The site on this cupin domain-containing protein from Pseudomonadota poses a problem of mixed chemistry. Its strands present aliphatic and aromatic side chains alongside charged groups and backbone amides, so a binder must cover the nonpolar surface while leaving polar atoms a partner or access to water.

The target sequence is MFSQYDPKKVEWRRVTDPSCTAFHVEFDYSLLGYDLPSQRLDMMLRYVNQGHCRRHRHRASTMTLVLEGEQHLDEFQPGGTTKRIVRKAGDYAIAPVDALPHDEWGGENGGTVIYSLHAPDGIIFEYFNEDMTETWTTSIEEFVASWEKGSVYGWQPEAAGRRNVRAGPRPVTGGARNSPGPVRPG

The starting design, a 63-residue minibinder, is MTKKEKQKLLFKEISKAYDEFERKGETEENKKELFRKIIEAVAKYMPERADLFDSAFKLFFRR

Folding the sequences together gives this model.
């Protein structure tokens, strides 16, 4: 008894960020479920209108399931180059905590992904300004609070507050692995 | 049962599945079993989400 995915059954919220001048920020997201004591969160992202997520890295360990279309990542390497990663419907990945920073979008045709995240310290994403000299973080608790109030997730520095500002990015070794390759959760 | 209580039970089962996966090691078979257990837990506690994961299941397991 299998049914086809129906996007009308998902409570989508649209995010834009006109203040980002490096690229067009636009995507849909939905919090599917969460548990603060265990610091776990399941969510969906849908890439629309050739928009990107804001540049970030996953601080949480992340299982990614591509439900439809494509997920495109430009992953920033320690040496200053980028690595292009493309995941298609049916692909999955499991990435450990503190993945390398990336730009994330759905390519030309868009896509939809499911994320299952575990953040032992409660921090799921770290966002970057354009030259990657400033960062700020977002927690599961912040996502949940925003979602429960009916608000769009606040991921700009103003929404996250000044105390999350950090000096330059710190790439970690062992970045995210593509496709069905194994990833050990942290 | 409230939504919050369902989520607590769901993620307790998800955490248990991950613990088992870590103990058994990262093989393709063990990753498929982990994902199957996650789908089954979602269907049990949050059936309104089950068809989202069912679509991913079809793509992943080719049923």
């Amino acid at each position: 008894m299998f049914s086809q995915y129906d996007p009308k059954k998902v409570e989508w919220r649209r995010v834009t960020d006109p203040s980002c001048t490096a690229f067009h920020v636009e995507f849909d997201y939905s919090l599917l479920g969460y548990d603060l004591p265990s610091q776990r969160l399941d969510m969906m992202l849908r890439y629309v209108n050739q928009g990107h997520c804001r540049r970030h890295r996953h601080r949480a360990s992340t299982m990614t399931l591509v439900l439809e279309g494509e997920q495109h990542l430009d992953e920033f390497q320690p040496g200053g180059t980028t690595k292009r990663i493309v995941r298609k419907a049916g692909d999955y990945a499991i990435a450990p905590v503190d993945a390398l920073p990336h730009d994330e979008w759905g390519g030309e045709n868009g896509g939809t992904v499911i994320y299952s995240l575990h953040a032992p310290d409660g921090i799921i994403f770290e966002y970057f300004n354009e030259d990657m000299t400033e960062t700020w973080t977002t927690s599961i608790e912040e996502f949940v609070a925003s979602w429960e109030k009916g608000s769009v997730y606040g991921w700009q520095p103003e929404a996250a507050g000044r105390r999350n500002v950090r000096a330059g990015p710190r790439p970690v070794t062992g970045g995210a692995r593509n496709s069905p390759g194994p990833v050990r959760p942290g | 049962m409230t939504k919050k209580e369902k989520q607590k039970l769901l993620f307790k089962e998800i955490s248990k599945a991950y613990d088992e996966f870590e103990r058994k090691g990262e093989t393709e078979e063990n990753k498929k079993e982990l994902f199957r257990k996650i789908i089954e837990a979602v269907a049990k506690y949050m059936p309104e989400r089950a068809d989202l994961f069912d679509s991913a299941f079809k793509l992943f397991f080719r049923r």

All structures here are computational predictions, and every outcome is computed from the modelled interface rather than measured.

Trial 1 makes L52I in helix 3 of the binder, and predicted affinity increases over the start. The starting design cannot be placed reliably on the target, whereas Ile52 nestles against target Tyr5, Met44 and Ile114. The mutation moves the branch point toward the backbone without changing size, which may suit the shape of this nonpolar patch. This variant becomes the running best.

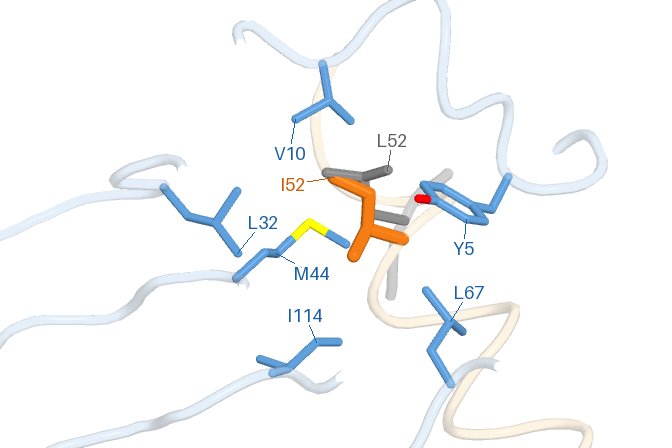
L52I near target Tyr5, Met44 and Ile114, with the old side chain gray, the new one orange and target residues blue. The close-ups each come from a single predicted structure, whose polar contacts are dashed; the text follows the consensus of the predictions, so the two can differ.

With F11H in binder helix 1, trial 2 sends computed binding sharply down. Phe11 lies across target Gly33, Tyr34, Asp35, Arg40 and Asp42, but histidine yields no dependable complex. Despite the charged surroundings, the smaller, more polar ring probably covers this surface less well. Phe11 stays.

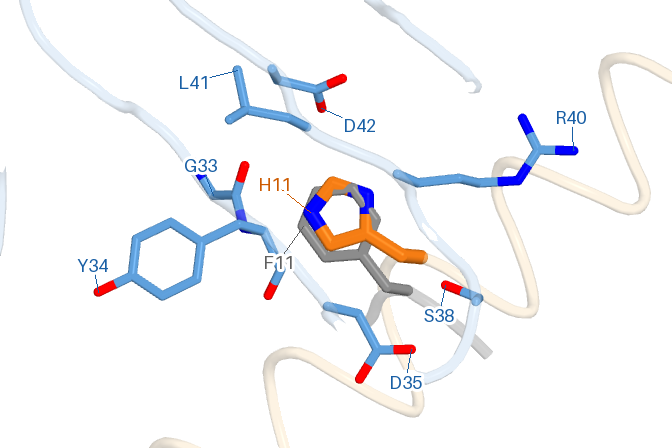
F11H beside target Gly33, Tyr34, Asp35, Arg40 and Asp42.

Trial 3 places K8F in the same helix, and predicted affinity decreases. Both side chains only graze target Asp35, so the contacts do not explain the loss, although removing a positive charge near a carboxylate may contribute. Lys8 is retained.

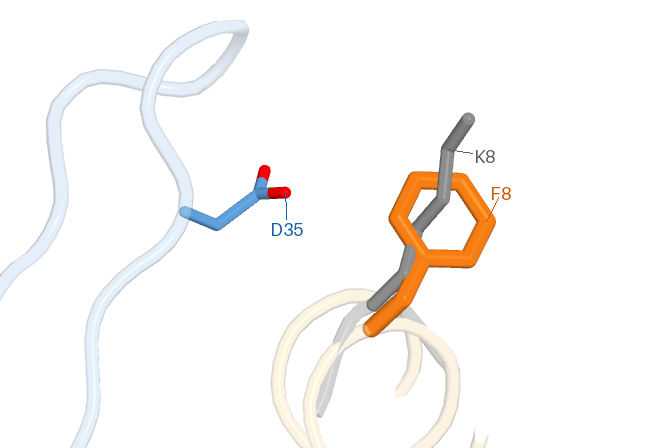
K8F next to target Asp35.

In trial 4, L59Y in binder helix 3 decreases predicted affinity greatly. Leu59 rests against target Leu67, while the tyrosine variant has no reliable placement. A bulky, rigid phenol may not fit where the leucines meet, and the mutation is dropped.

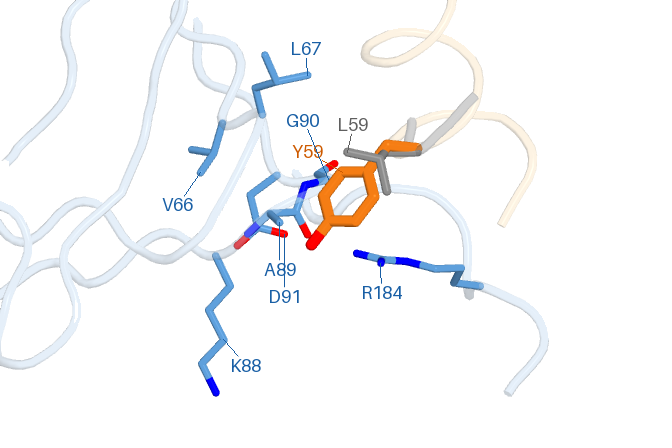
L59Y laid onto the earlier design's pose, near target Val66, Leu67, Ala89 and Gly90.

Trial 5 tries L59K, and computed binding goes down. The contact with target Leu67 gives way to an uncertain pose, plausibly because a charged amine is a poor partner for a hydrocarbon side chain. The running best is unchanged.

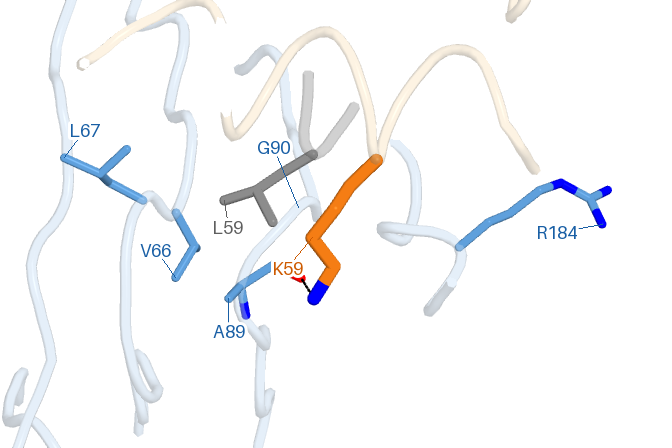
L59K with target Val66, Leu67, Ala89 and Arg184.

L59M follows in trial 6, and predicted affinity decreases. Methionine is nonpolar like the leucine that meets target Leu67, yet this complex is also poorly defined. Hydrophobicity alone therefore seems insufficient, with shape or flexibility also mattering. Leu59 remains.

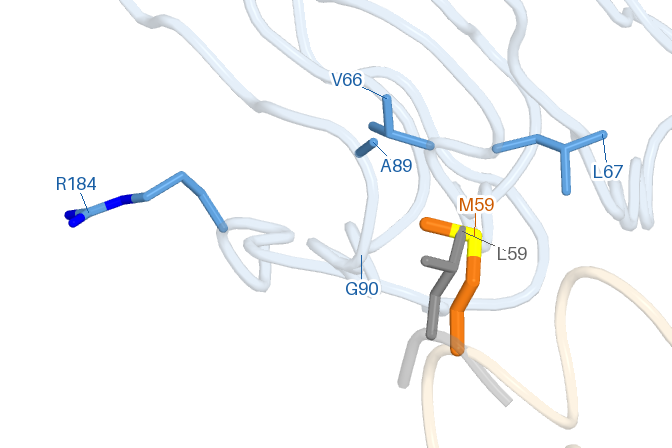
L59M among target Val66, Leu67, Ala89 and Gly90.

Trial 7 introduces F21P into binder helix 1, and computed binding goes down steeply. Phe21 leans on target Ile94, whereas the proline variant finds no convincing position. Proline removes both the aromatic ring and a backbone hydrogen-bond donor, so lost packing and a distorted helix are both plausible causes. It is not kept.

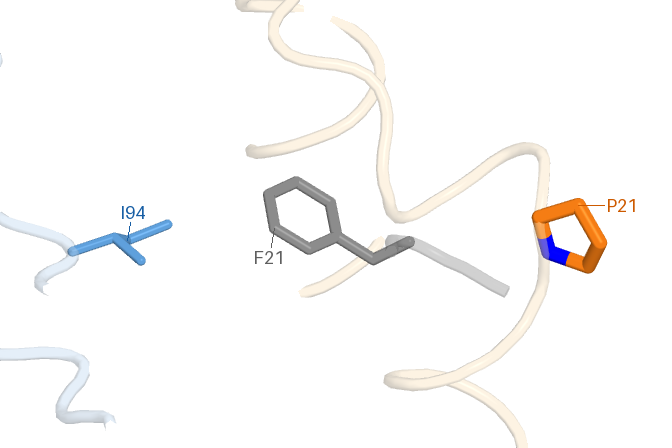
F21P laid onto the earlier design's pose, beside target Ile94.

For D51I in binder helix 3, trial 8 returns a decrease in predicted affinity. Asp51 sits against target Tyr5, but with isoleucine the binding mode is unresolved. Lying beside an aromatic ring does not necessarily call for a nonpolar residue, perhaps because this position also faces solvent. Asp51 stays.

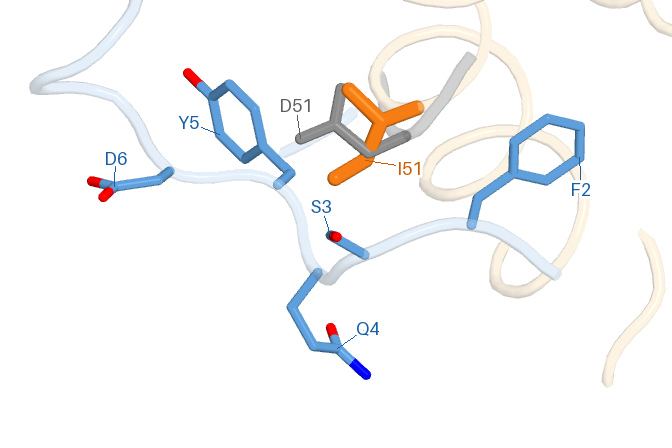
D51I alongside target Phe2, Gln4, Tyr5 and Asp6.

Trial 9 makes S55W one helical turn further on, and computed binding goes down. Ser55 hydrogen-bonds to the backbone of target Tyr5, while the tryptophan variant cannot be placed with confidence. The indole lacks serine's hydroxyl and probably crowds a close approach between the chains. Serine is retained.

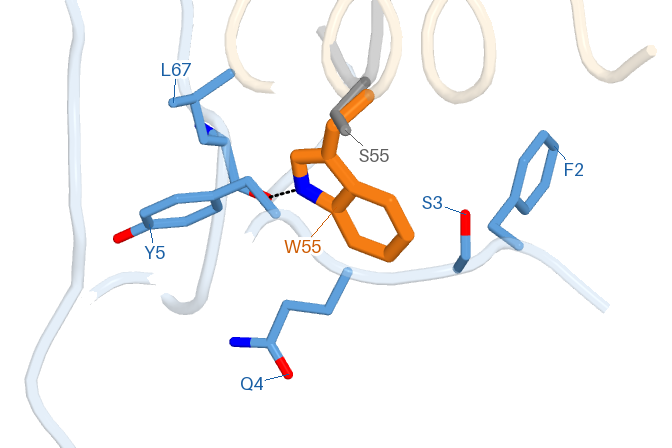
S55W near target Phe2, Tyr5 and Leu67.

In trial 10, F53Y in binder helix 3 increases predicted affinity. Phe53 presses against target Leu32, whereas Tyr53 only brushes Leu32 and Asp42. Elsewhere, binder Lys4 gains a salt bridge to target Glu148, and binder Ser15 a hydrogen bond to target Ser38. Binder Phe11 trades target Asp35 and Arg40 for Leu32, and binder Gln7 loses its bond to the backbone of target Tyr34. A phenol may suit this border between nonpolar and acidic surface, though the gain could also reflect the wider rearrangement. The running best is now L52I/F53Y.

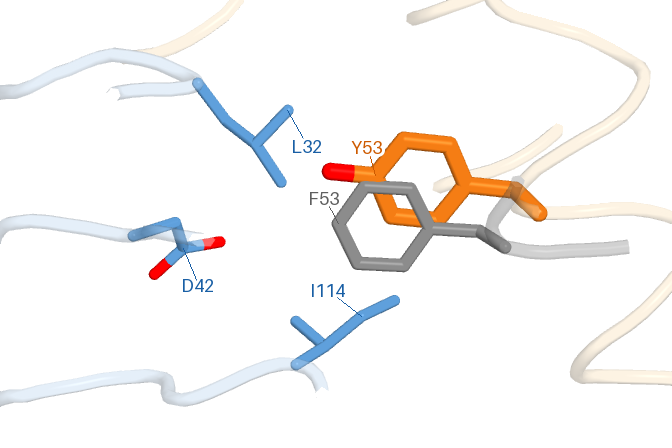
F53Y with target Leu32, Asp42 and Ile114.

Trial 11 adds a hydroxyl in binder helix 1 through F21Y, and computed binding goes down. Phe21 now touches target Met63 and Ile94, but Tyr21 keeps only Ile94. Binder Lys4 loses its salt bridge and binder Glu26 leaves target Ile94, while binder Phe35, Ile52 and Ala56 gain packing. The hydroxyl may be poorly accommodated among these nonpolar neighbors, and Phe21 stays.

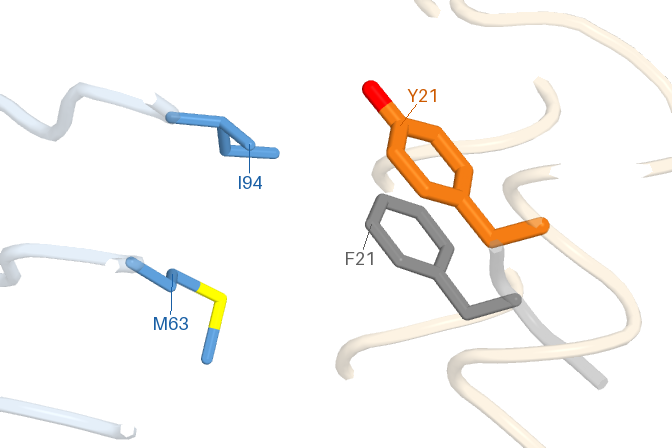
F21Y beside target Met63 and Ile94.

With F60V in binder helix 3, computed binding goes up in trial 12. Phe60 spans target Leu65, Gly90, Asp91 and Tyr92, of which valine retains only Tyr92. However, binder Ile52, Ala56 and Arg63 now reach target Ile114, Leu65 and Gly90, respectively, although binder Phe35 parts from Leu65. The smaller side chain may let the rest of the helix settle closer. F60V joins the running best.

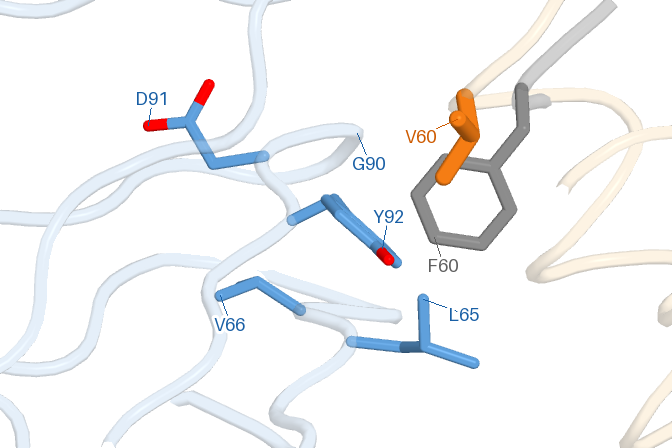
F60V among target Leu65, Gly90, Asp91 and Tyr92.

Trial 13 tests L59I, and predicted affinity decreases markedly. Both isomers contact target Leu67, so the local contacts do not explain so large a loss. Among more distant shifts, binder Lys4 loses its salt bridge to target Glu148, while binder Ser15 and Glu28 gain hydrogen bonds to target Arg40 and Tyr92, respectively. Branching next to the backbone may alter how helix 3 seats. The mutation is discarded.

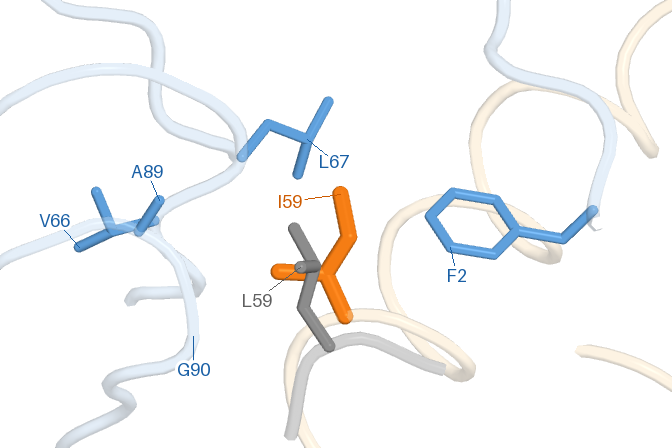
L59I near target Phe2, Leu67 and Ala89.

In trial 14, R49K in the loop before binder helix 3 increases predicted affinity. Arg49 lies against target Leu32 and hydrogen-bonds to its backbone; Lys49 gives up that packing but bonds to the backbone of both Leu31 and Leu32. Binder Met46 now covers target Leu32, and binder Phe11 moves back to target Asp35 and Arg40. The compact amine may fit these backbone carbonyls better than a broad guanidinium. Binder Lys4 loses its salt bridge here too, suggesting that it is dispensable. R49K is carried forward.

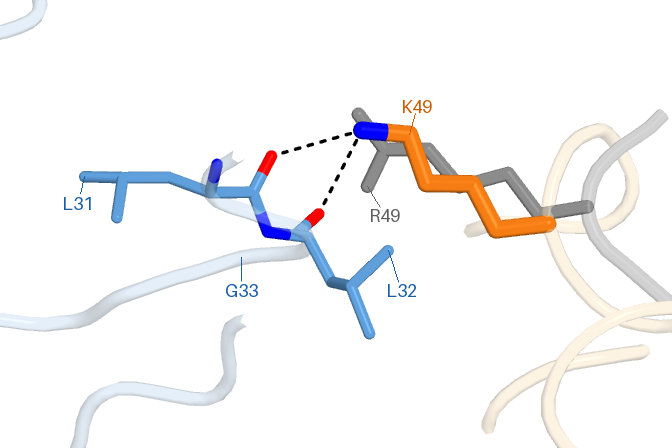
R49K alongside target Leu31, Leu32 and Gly33.

Q7M in binder helix 1 leaves computed binding essentially unchanged in trial 15. Gln7 touches target Gly33 and hydrogen-bonds to the backbone of Tyr34, while methionine merely skims that stretch. Binder Tyr18 and Ile52 also lose contact with target Arg40 and Leu32, respectively. The hydrogen bond may offer little advantage over bonding to water. Gln7 is kept.

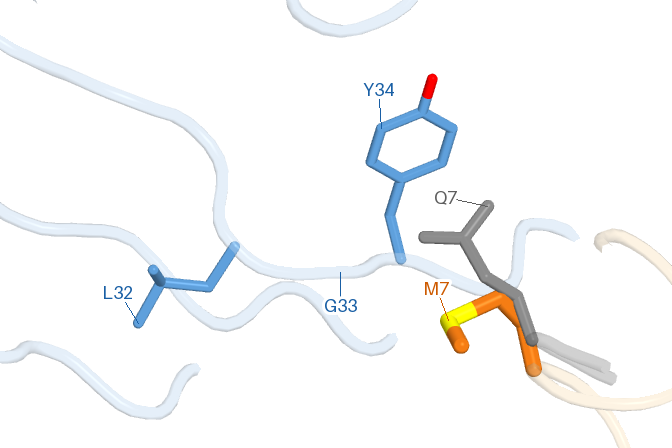
Q7M next to target Leu32, Gly33 and Tyr34.

Trial 16 makes Y53D, and computed binding goes down by a wide margin. In the running best, Tyr53 fits against target Leu32 and Asp42 and hydrogen-bonds to the latter; with aspartate, no credible pose emerges. Losing the ring and bringing like charges together probably both contribute. Tyr53 remains.

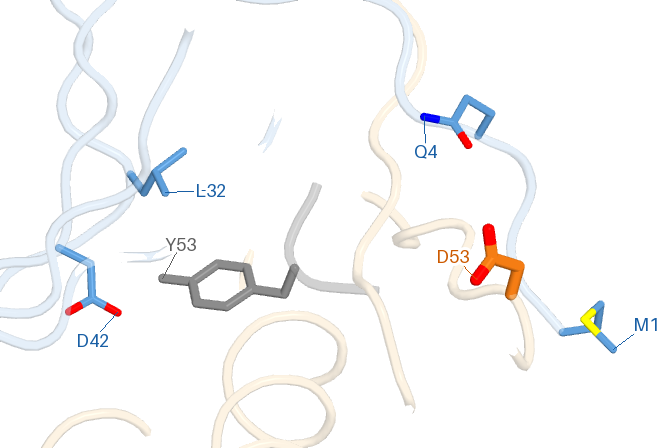
Y53D laid onto the earlier design's pose, near target Leu32 and Asp42.

Trial 17 reverses a charge in a binder loop with E26K, and predicted affinity holds about level. Glu26 forms a salt bridge with target Arg177, whereas lysine finds no lasting partner. An ion pair between loops may be too mobile or solvated to add much. The running best keeps Glu26.

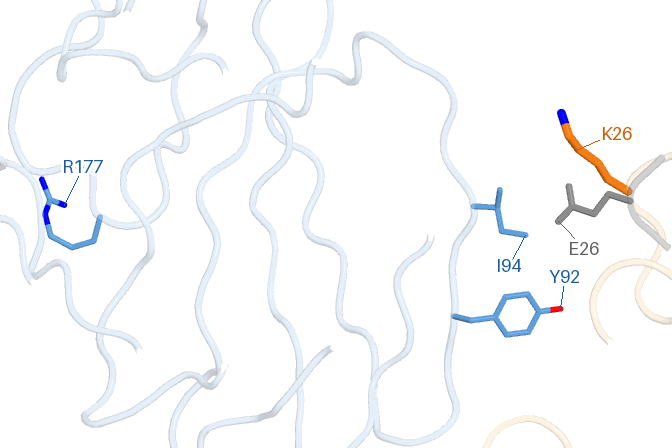
E26K with target Tyr92, Ile94 and Arg177.

In trial 18, L59T brings a large decrease in predicted affinity. Threonine touches target Ala89 in place of Leu67. Binder Gln7 and Val60 gain contacts, but binder Met46, Ile52 and Ala56 separate from target Leu32, Ile114 and Leu65, respectively. Threonine is short, polar and, like isoleucine, branched beside the backbone, which may unseat the helix. Leu59 is retained.

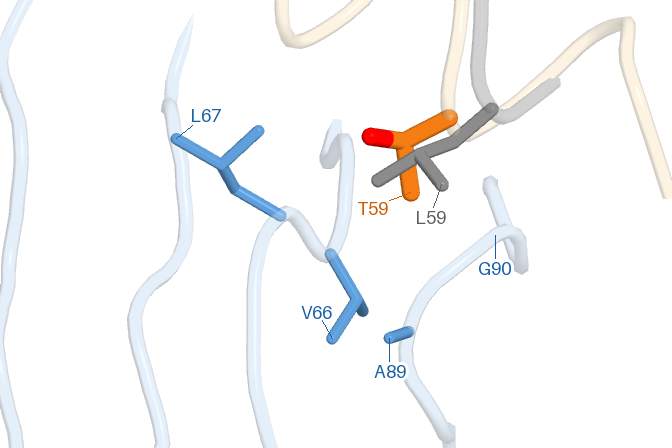
L59T beside target Val66, Leu67, Ala89 and Gly90.

The best design overall is R49K/L52I/F53Y/F60V, with a confidently modelled interface and far higher predicted affinity than the start. Its sequence is MTKKEKQKLLFKEISKAYDEFERKGETEENKKELFRKIIEAVAKYMPEKADIYDSAFKLVFRR

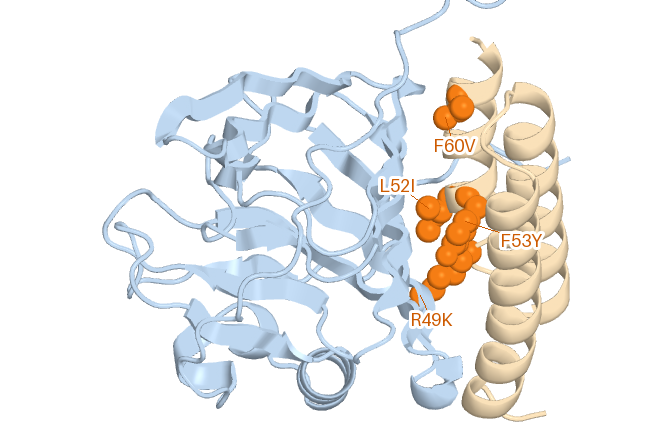
The whole final complex, with the target pale blue, the binder pale orange and side chains that differ from the start as orange spheres.

Against this target, the predictions favor a closely fitted binder helix 3. It carries isoleucine at 52 against target Tyr5, Leu32, Met44 and Ile114, tyrosine at 53 between target Leu32 and Asp42, leucine at 59 on target Leu67, and a compact valine at 60 beside target Tyr92. Phenylalanines at binder positions 11 and 21 extend the packing along helix 1. Polar side chains are preferred where they meet the target backbone, as binder Lys49 and Ser55 do, and binder Lys8 and Asp51 fare better than their nonpolar replacements. Binder positions 7 and 26 appear more tolerant. The models disfavor bulk at 55 and 60, aspartate at 53, proline at 21, more polar rings at 11 and 21, and every tested replacement of binder Leu59.